# An antibody Fv on the helical face of ABC1519

The binder covers a mostly helical surface of UPF0342 protein ABC1519 from Shouchella clausii, where hydrophobic side chains lie among glutamines and acidic residues.

Target sequence: MSNAYDKAHELKEALAETQEFKSLYDLHRQIDADDIAKKMLENFRKLQLDLQQKQMQGVQISEEEAQQAQQQFELVSQHELISKLMDAEQRLSVIITDLNKIITEPLERIYGEPPQEQ

Starting Fv: VH: QVQLVQSGAEVKKPGASVKVSCKASGYTFTNYFMHWVRQAPGQGLEWVGWISPGSGRTFYAQKFRGRVTMTRDTSISTAYMELSRLRSDDTAVYYCARDQPGVPVNILEYWGRGTLVTVSS VL: QAVLTQPPSVSGAPGQRVTISCTGSSSYIGGGSLIHWYQQLPGTAPKLLIYGNSNRPSGVPDRFSGSKSGTSASLAITGLQAEDEADYYCQSGGGGFYGNVFGGGTQLTVL

A model of the two together, with the target as the first chain:
């Protein structure tokens, strides 16, 4: 009888060996070595955090802030390394979503969710 | 006042494609992400993907990758979702919904009324 | 999409309090993730009810409240009214540039 925690550690190791994970890891290393890209990504992440904190607090975002946020998104989206990072994050998120769905499938049987995968 | 006006209902045969539109007004179209969410009859909400109208960048849910294309025309503030190789289980109401500004923070405050797409043989 | 688990149905009498749970992995509920709630009345588009775990948009009555703790989020409805009969969905966007995921939905019946 398998221990669920042992299997979870095997899954963690398998996840770390995926090309999606390795690509993300390597892109972060390349960005960290590029002072311009590193600063662009740091500025964009700070903006994301600031907006998230405003949303948690119920604070309205002004049209000027919306325009600035969009300008930063366009800037990072055009950068070769950062756009590849965005793509890698999207690919990895798909894997994480699929793994979570597999792990929680037994709960769907208990709570009566449709058995179909749609 | 923010409004999202969607195109009318569509009836399609399996294997065809459908293109649904969402015309935005009352805000700066290029500053906010647009999401597409569908709902099959009697079923829950299913996220299809988003587009940034300012940059044209997209992100699609895995289930739809390879079949969905999201585009926009900024000159008329209109977003589009095209779904190809339709199957009967693609029968659903397709909603557009506006995200909060700047980045995809996934707060869908404003919704279109939905576009029913029926796929039948 | 990531699994956010909601009870398929809940019910209550007028004036009572009901709660709707939303559970998932720590990457979708825990940490800094934000949970949003939508109400869908029959035959209508979803309507944002709660955002950022606990904030109400303008026009949402204060008898609706949201909370998050650990890997669980909860929507509470007090003073239950007949007009509250609807489907309720939780939602999480995950982190980074991830897409968003909806819970399976909960049908609220007012007895």
């Amino acid at each position: 009888m398998s221990n669920a925690y042992d299997k979870a550690h095997e899954l963690k190791e398998a996840l770390a060996e995926t090309q999606e994970f390795k690509s993300l890891y390597d892109l972060h290393r390349q960005i960290d070595a590029d002072d311009i890209a590193k600063k662009m990504l740091e500025n964009f992440r700070k903006l994301q955090l600031d907006l998230q904190q405003k949303q948690m607090q119920g604070v309205q975002i002004s049209e000027e802030e919306a325009q600035q946020a969009q300008q930063q998104f366009e800037l990072v989206s055009q950068h070769e390394l950062i756009s590849k990072l965005m793509d890698a994050e999207q690919r990895l998120s798909v894997i994480i979503t699929d793994l979570n769905k597999i792990i929680t499938e037994p709960l769907e049987r208990i709570y009566g969710e449709p058995p179909q995968e749609q | 006042q923010v409004q999202l006006v969607q195109s009318g209902a569509e009836v399609k045969k399996p294997g065809a494609s459908v293109k649904v539109s969402c015309k935005a007004s009352g805000y700066t179209f290029t500053n906010y992400f647009m999401h597409w969410v569908r709902q099959a009859p009697g079923q829950g909400l299913e996220w299809v993907g988003w587009i940034s109208p300012g940059s044209g960048r997209t992100f699609y849910a895995q289930k739809f990758r390879g079949r969905v294309t999201m585009t926009r025309d900024t000159s008329i503030s209109t977003a589009y979702m095209e779904l190809s190789r339709l199957r009967s289980d693609d029968t659903a109401v397709y909603y557009c919904a506006r995200d909060q500004p700047g980045v995809p923070v996934n707060i869908l405050e404003y919704w279109g009324r939905g576009t029913l797409v029926t796929v039948s043989s | 999409q990531a699994v956010l688990t909601q009870p398929p149905s809940v019910s209550g009498a007028p004036g009572q309090r009901v709660t709707i749970s939303c559970t998932g992995s720590s990457s979708y509920i825990g940490g800094g993730s934000l949970i949003h709630w939508y109400q869908q009345l029959p035959g209508t588009a979803p309507k944002l009810l709660i955002y950022g775990n606990s904030n109400r948009p303008s026009g949402v009555p204060d008898r609706f409240s949201g909370s998050k703790s650990g890997t669980s989020a909860s929507l509470a409805i007090t003073g239950l009214q007949a007009e509250d009969e609807a489907d309720y969905y939780c939602q999480s966007g995950g982190g980074g540039f991830y897409g968003n995921v909806f819970g399976g939905g909960t049908q609220l019946t007012v007895l």

All structures and changes in binding described here are computed, not measured. Binder residues carry HC (heavy chain) or LC (light chain), and residues without a prefix belong to the target. Numbering is sequential along each chain. Each round mutates the parent sequence, meaning the best design so far.

## Around Gln52 and Gln55

Could HC F59T, HC I107D and LC N55Y weaken the interaction, when HC Phe59 rests on Gln90, HC Ile107 on Gln55, and LC Asn55 hydrogen-bonds to the backbone of Gln55 and Met56?

Yes, they are predicted to weaken it. HC Thr59 still meets Gln90 and HC Asp107 bonds to Gln55, but LC Tyr55 keeps only the Met56 bond. That loss may contribute, though the three effects cannot be separated.

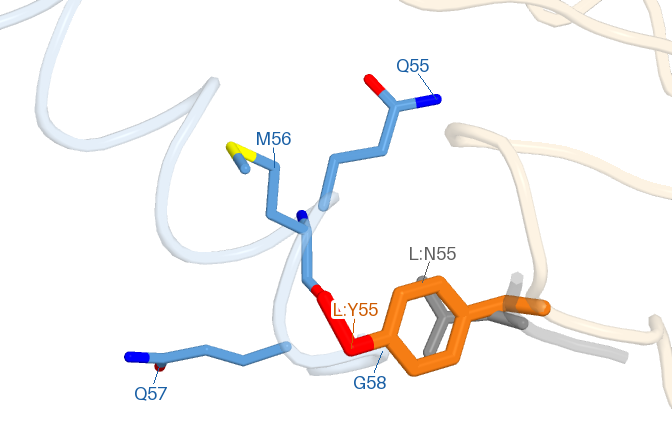
LC N55Y beside Gln55 to Gly58, with the old side chain gray, the new one orange and target residues blue. Each close-up shows one of several predicted models, with close polar atoms joined by dashes; only those that persist from model to model count as bonds in the text.

Does LC G32H, at a CDR1 glycine whose backbone hydrogen-bonds to Gln52, compromise recognition?

Yes, predicted recognition suffers. The histidine keeps that bond and others appear elsewhere, so the contacts do not explain the decline.

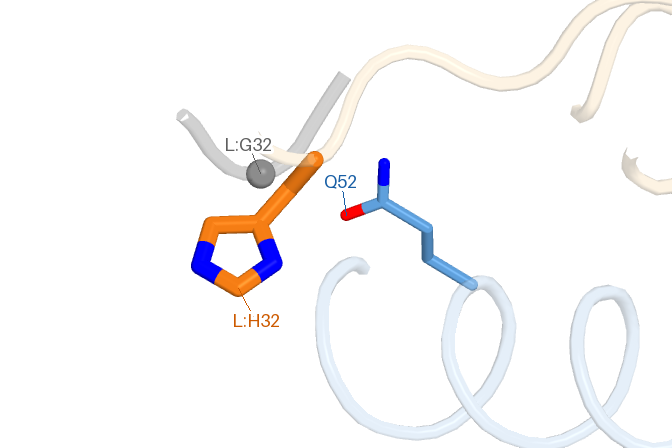
LC G32H beside Gln52.

Does HC Q100A, at a CDR3 glutamine that only grazes Gln55, make this a better binder?

No, a worse one is predicted. Alanine grazes Gln55 too, leaving no clear cause at the interface.

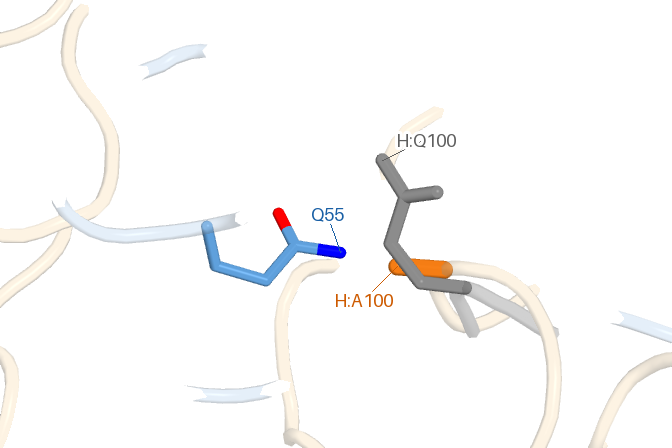
HC Q100A beside Gln55.

## The CDR3 loops

HC Val103 touches Phe44, LC Leu34 lies against Gln52 and Met56, and LC Tyr98 against Glu89 and Ser93. What happens with HC V103N, LC L34N and LC Y98R?

Modelled binding probably gets weaker. In a shifted pose, HC Asn103 meets Gln48, LC Asn34 hardly reaches the target, and LC Arg98 keeps only Ser93. Losing two nonpolar side chains may be the cost.

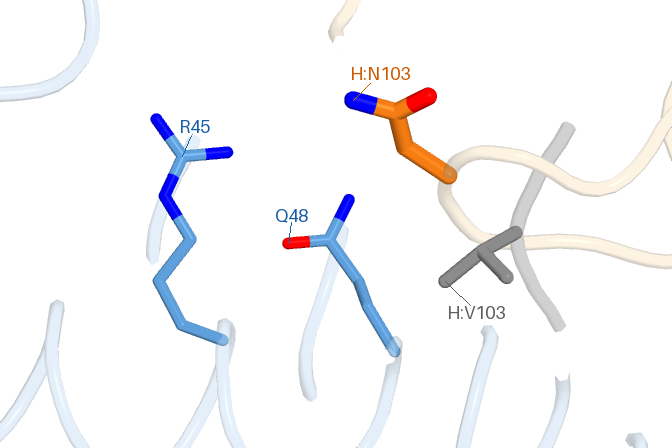
HC V103N near Arg45 and Gln48, with the old binder overlaid on the new pose.

True or false: LC Y98H, replacing the CDR3 ring against Glu89 and Ser93, strengthens binding?

False; predicted binding is essentially unchanged, and the parent sequence stays. Histidine keeps Ser93 but releases Glu89, suggesting that the latter contact is dispensable.

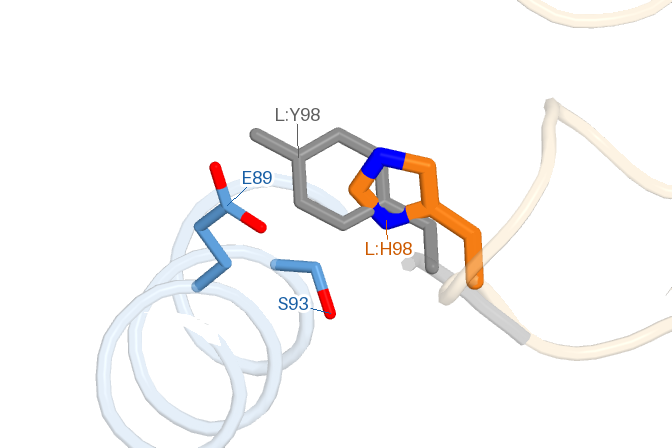
LC Y98H beside Glu89 and Ser93.

HC Gln100 skims Gln55, LC Leu34 covers Gln52 and Met56, and LC Tyr98 meets Glu89 and Ser93. Is the variant with HC Q100N, LC L34N and LC Y98F tighter or looser than the parent sequence?

Far looser, by prediction. HC Asn100 loses touch, LC Asn34 hydrogen-bonds to Gln55, and LC Phe98 keeps both partners. The pose shifts and HC Arg57 loses its salt bridge to Asp87, which may compound the lost leucine packing.

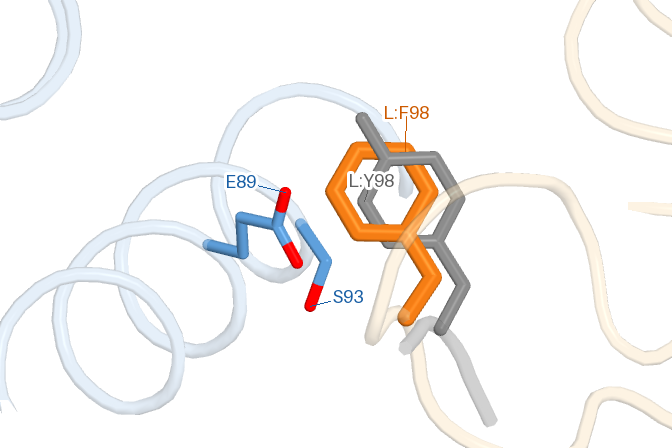
LC Y98F beside Glu89 and Ser93.

Could HC G54N, HC V103Q and LC Y28N weaken the interaction, when HC Gly54 brushes Gln70 and Glu74, HC Val103 touches Phe44, and LC Tyr28 hydrogen-bonds to Thr97?

Yes, weaker binding is expected. HC Asn54 brushes Gln70, HC Gln103 reaches Phe44, Leu51, Ala69 and Phe73, and LC Asn28 keeps the Thr97 bond. An amide may suit those nonpolar neighbors poorly, and the altered pose breaks the bond from HC Tyr32 to Glu63.

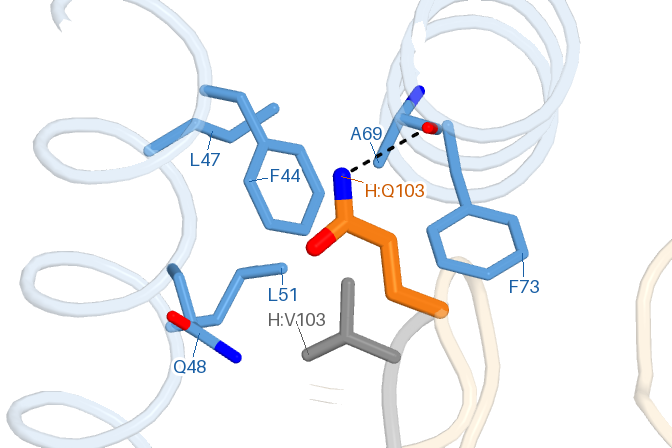
HC V103Q among Phe44, Leu51, Ala69 and Phe73.

Does HC D99S, at a CDR3 aspartate with no lasting target contact, compromise recognition?

No, predicted recognition improves, and the mutation enters the parent sequence. Serine makes no lasting contact either, but HC Ser52 and HC Ser55 gain hydrogen bonds to Glu74. Those bonds also appeared in weaker variants, so the benefit may lie in loop shape or in shedding negative charge near an acidic target.

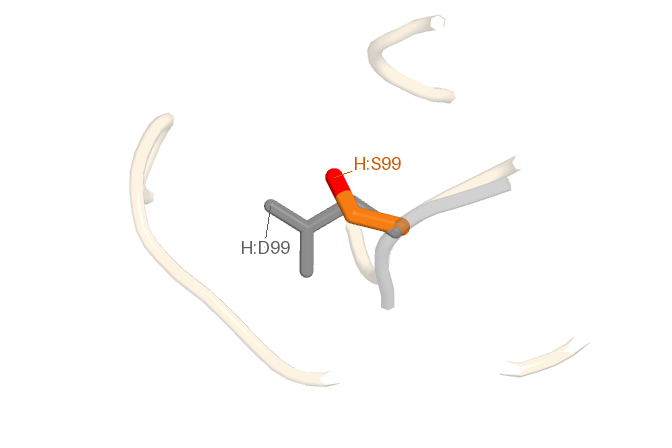
HC D99S, with no target residue close enough to draw.

## The CDR2 loops and their neighbors

Does LC N55I, replacing the asparagine that rests on Gly58 and bonds to the backbone of Gln55 and Met56, make a better binder?

No, the prediction is a worse one. Isoleucine merely leans on Met56, and the pose shifts. Its side chain cannot hydrogen-bond, so, as with tyrosine earlier, breaking up the pair of backbone bonds is a plausible cause.

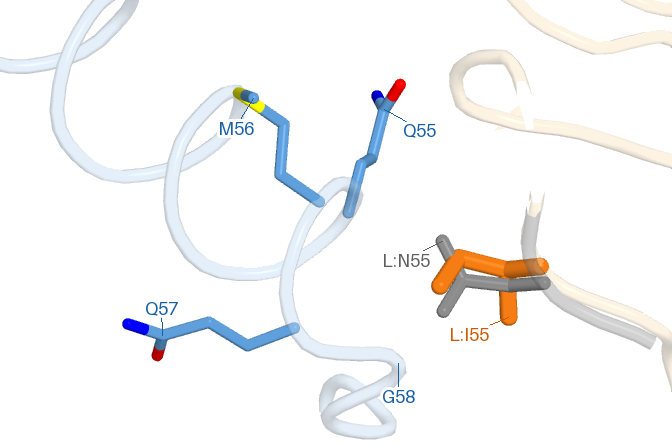
LC N55I beside Gln55 to Gly58.

What happens to binding with HC G54R, at a glycine that just brushes Glu74?

Very little in the model, so glycine stays. Arginine lies against Glu74 without forming a salt bridge, and gains and losses elsewhere in the shifted pose may cancel.

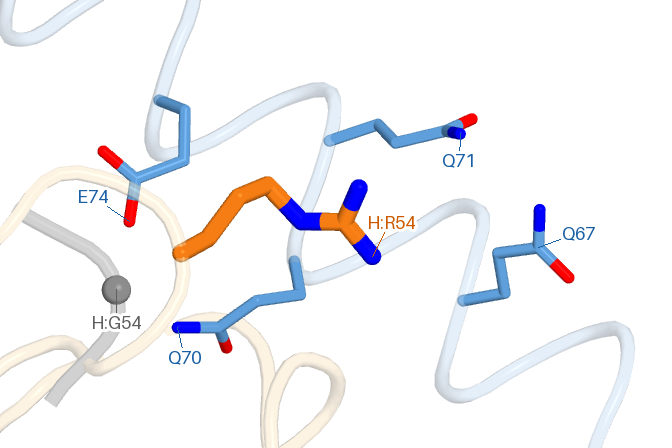
HC G54R near Gln70 and Glu74.

HC Pro101 now sits on Ile61, Ala66 and Ala69, HC Val103 on Gln48 and Leu51, and LC Tyr98 skims Glu89, Gln90 and Ser93. True or false: HC P101L, HC V103N and LC Y98R strengthen binding?

False; computed binding gets much weaker. HC Leu101 moves to Phe44, Ala69 and Phe73, HC Asn103 bonds to Gln48 through its backbone, and LC Arg98 meets Ser93. Losing the rigid proline may reshape the loop, and both serine bonds to Glu74 vanish as the pose shifts.

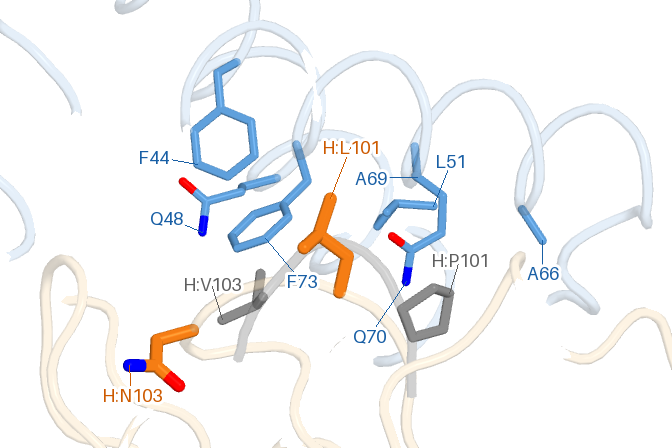
HC P101L and HC V103N among Phe44, Gln48, Leu51, Ala69 and Phe73.

Is LC Y51T, replacing a framework tyrosine that covers Gly58 and bonds to its backbone, a tighter or looser binder than the parent sequence?

Looser, as modelled. Threonine is probably too short to reach the target, and in the changed pose LC Asn55 also loses its bond to Met56.

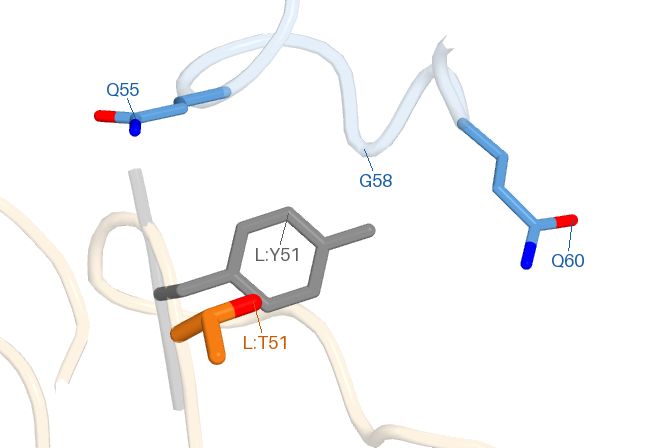
LC Y51T near Gln55, Gly58 and Gln60.

## HC CDR3 and the LC loops beside it

Could HC P101L, HC V103N and LC Y98H weaken the interaction, with HC Pro101 on Ile61, Ala66 and Ala69, HC Val103 on Gln48 and Leu51, and LC Tyr98 loosely near Glu89?

Yes, the model says they do. The Fv shifts, HC Leu101 touches Leu51, the HC Asn103 backbone bonds to Gln48, and LC His98 bonds to Glu89. Since LC Y98H alone was neutral earlier, suspicion falls on the HC pair.

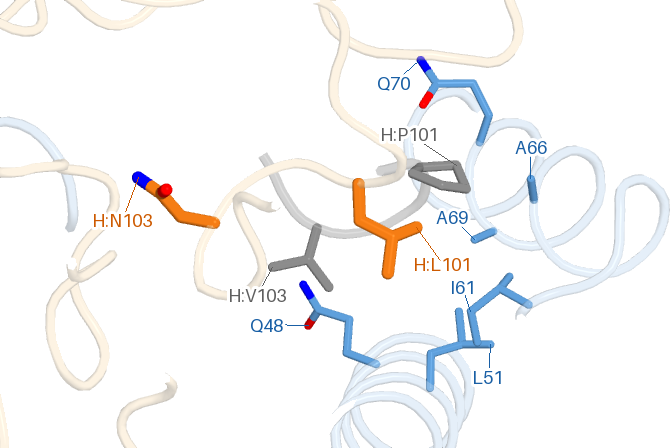
HC P101L and HC V103N near Gln48, Leu51, Ile61 and Ala66.

HC Val103 contacts Gln48 and Leu51, HC Ile107 contacts Gln55, and LC Ile35 has no steady target partner. Do HC V103L, HC I107G and LC I35V compromise recognition?

No, modelled recognition improves, and all three are carried forward. In an adjusted pose, HC Leu103 adds Gln52, HC Gly107 nearly releases Gln55, and LC Val35 stays off the target. HC Asn106 and LC Tyr51 now press on Gln55. Leucine's longer reach and the room left by glycine may both help.

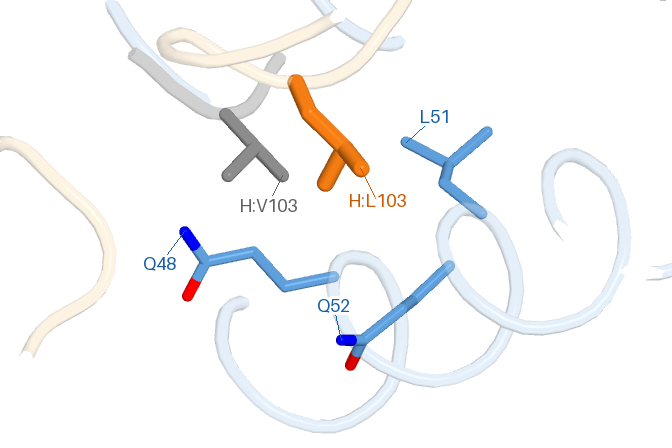
HC V103L beside Gln48, Leu51 and Gln52.

HC Pro101 touches Ile61 and Ala66; HC Leu103 spans Gln48, Leu51 and Gln52; LC Leu34 spans Gln52, Gln55 and Met56. Do HC P101L, HC L103N and LC L34N make a better binder?

No, a far worse one is predicted. The pose moves and HC Leu101 keeps only Ile61. HC Asn103 bonds to Gln48 and LC Asn34 to Gln55, but they give up Leu51 and Met56. New hydrogen bonds seem a poor trade for that hydrophobic packing.

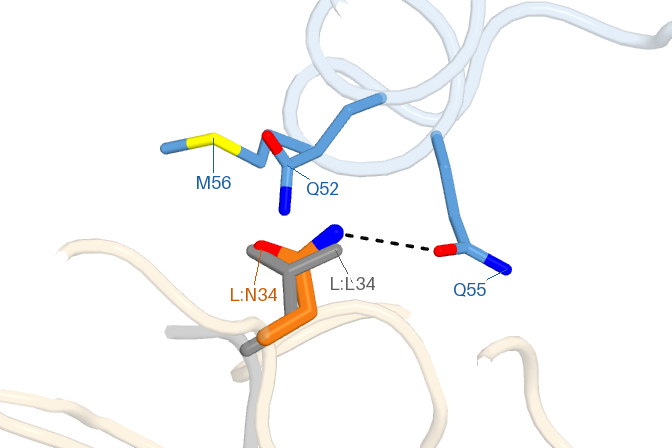
LC L34N beside Gln52, Gln55 and Met56.

What happens with HC G107I, HC E109D and LC Y98F, when HC Gly107 grazes Gln55, HC Glu109 stays off the target, and LC Tyr98 now rests on Met86?

Predicted binding weakens. HC Ile107 regains Gln55, HC Asp109 remains clear, and LC Phe98 touches Met86 and Glu89. HC Gln100 loses its hydrogen bond to Gln55, perhaps crowded out by the restored isoleucine.

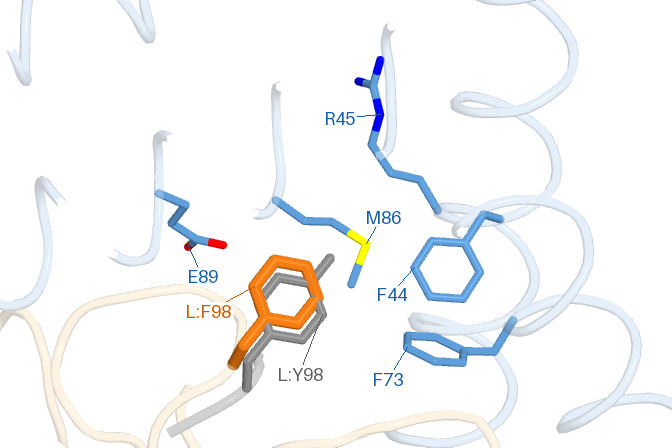
LC Y98F near Phe44, Phe73, Met86 and Glu89.

HC Gln100 bonds to Gln55, LC Gly95 has no lasting target contact, and LC Tyr98 touches Met86. True or false: HC Q100N, LC G95S and LC Y98H strengthen binding?

False; binding is expected to weaken. LC Ser95 stays clear, while LC His98 meets Ile96 and bonds to Ser93 through its backbone. HC Asn100, one carbon shorter than glutamine, loses the Gln55 bond, which may be part of the cost.

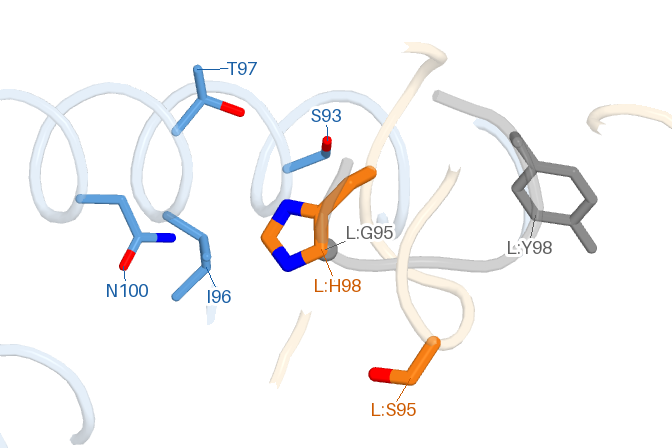
LC Y98H and LC G95S near Ser93, Ile96, Thr97 and Asn100, with the old binder overlaid on the new pose.

## The Phe73 face and the LC rim

HC Thr30 skims Gln70, HC Trp50 lies on Phe73, and HC Phe59 on Gln90. Is the variant with HC T30Q, HC W50Y and HC F59Q tighter or looser than the parent sequence?

Tighter, by prediction, and it becomes the parent sequence. Each position keeps its partner, while HC Arg57 gains Ser77 and the LC Phe97 backbone bonds to Ser93. A smaller ring on Phe73 and a polar neighbor for Gln90 may fit better, but no single mutation can be credited.

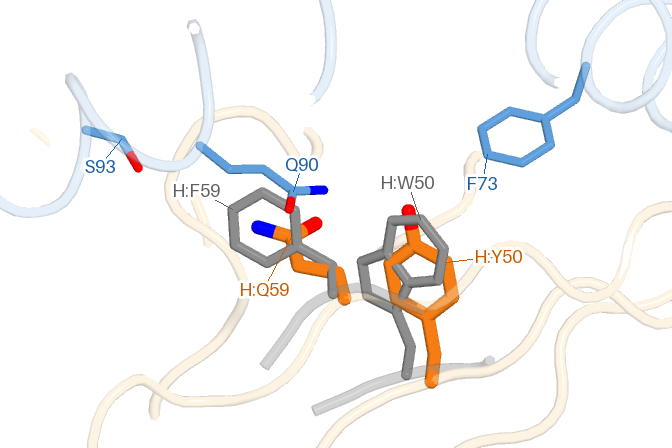
HC F59Q and HC W50Y near Phe73, Gln90 and Ser93.

LC Leu34 covers Gln52, Gln55 and Met56; LC Asn55 bonds to the backbone of Gln55 and Met56; LC Tyr98 now touches Ser93 and Ile96. Could LC L34D, LC N55K and LC Y98S weaken the interaction?

Yes, and the predicted loss is large. LC Asp34 only bonds to Gln52, LC Lys55 loses the Gln55 bond, and LC Ser98 scarcely reaches the target. Thinner LC packing may explain why the pose shifts and HC CDR2 loses bonds to Glu74.

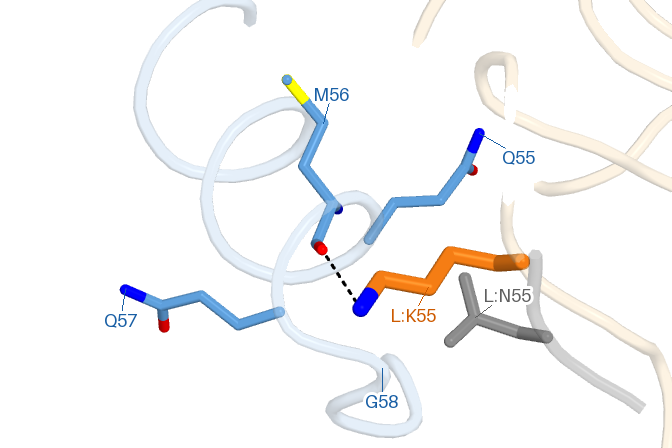
LC N55K beside Gln55 to Gly58.

## The whole interface

Which design comes out best?

The one carrying HC T30Q, HC W50Y, HC F59Q, HC D99S, HC V103L, HC I107G and LC I35V. Its interface is confidently modelled, and it is predicted to bind far better than the starting Fv.

Final Fv: VH: QVQLVQSGAEVKKPGASVKVSCKASGYTFQNYFMHWVRQAPGQGLEWVGYISPGSGRTQYAQKFRGRVTMTRDTSISTAYMELSRLRSDDTAVYYCARSQPGLPVNGLEYWGRGTLVTVSS VL: QAVLTQPPSVSGAPGQRVTISCTGSSSYIGGGSLVHWYQQLPGTAPKLLIYGNSNRPSGVPDRFSGSKSGTSASLAITGLQAEDEADYYCQSGGGGFYGNVFGGGTQLTVL

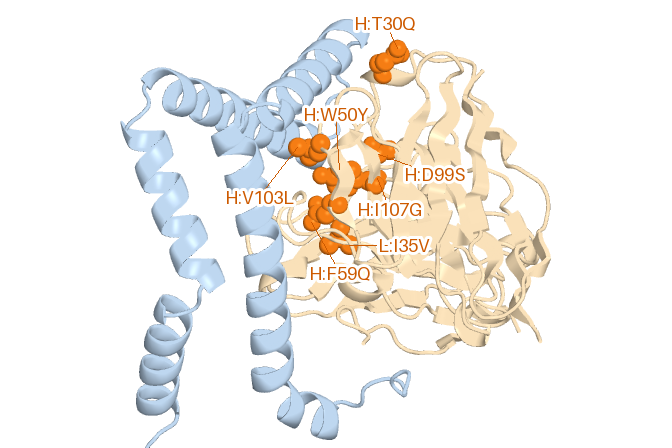
The final complex, with the target pale blue, the binder pale orange and mutated side chains as orange spheres.

What does this target want from a binder?

The predictions favor nonpolar packing among its glutamines: HC Leu103 on Leu51, LC Leu34 on Met56, HC Pro101 on Ile61 and Ala66, and aromatic HC Phe33 and HC Tyr50 on Phe73. This evidence comes from combined mutations and modelled contacts. Single mutations support LC Asn55 for its paired backbone bonds, LC Tyr51 for its reach to Gly58, glycine at LC 32, glutamine at HC 100, and serine over aspartate at HC 99. The best model also holds Glu74 with HC Ser52 and HC Ser55, and Asp87 with HC Arg57.

The predictions tolerate arginine at HC 54 and histidine at LC 98. They disfavor every tested combination that puts a polar residue at HC 103 or LC 34 or replaces HC Pro101, even when new hydrogen bonds form.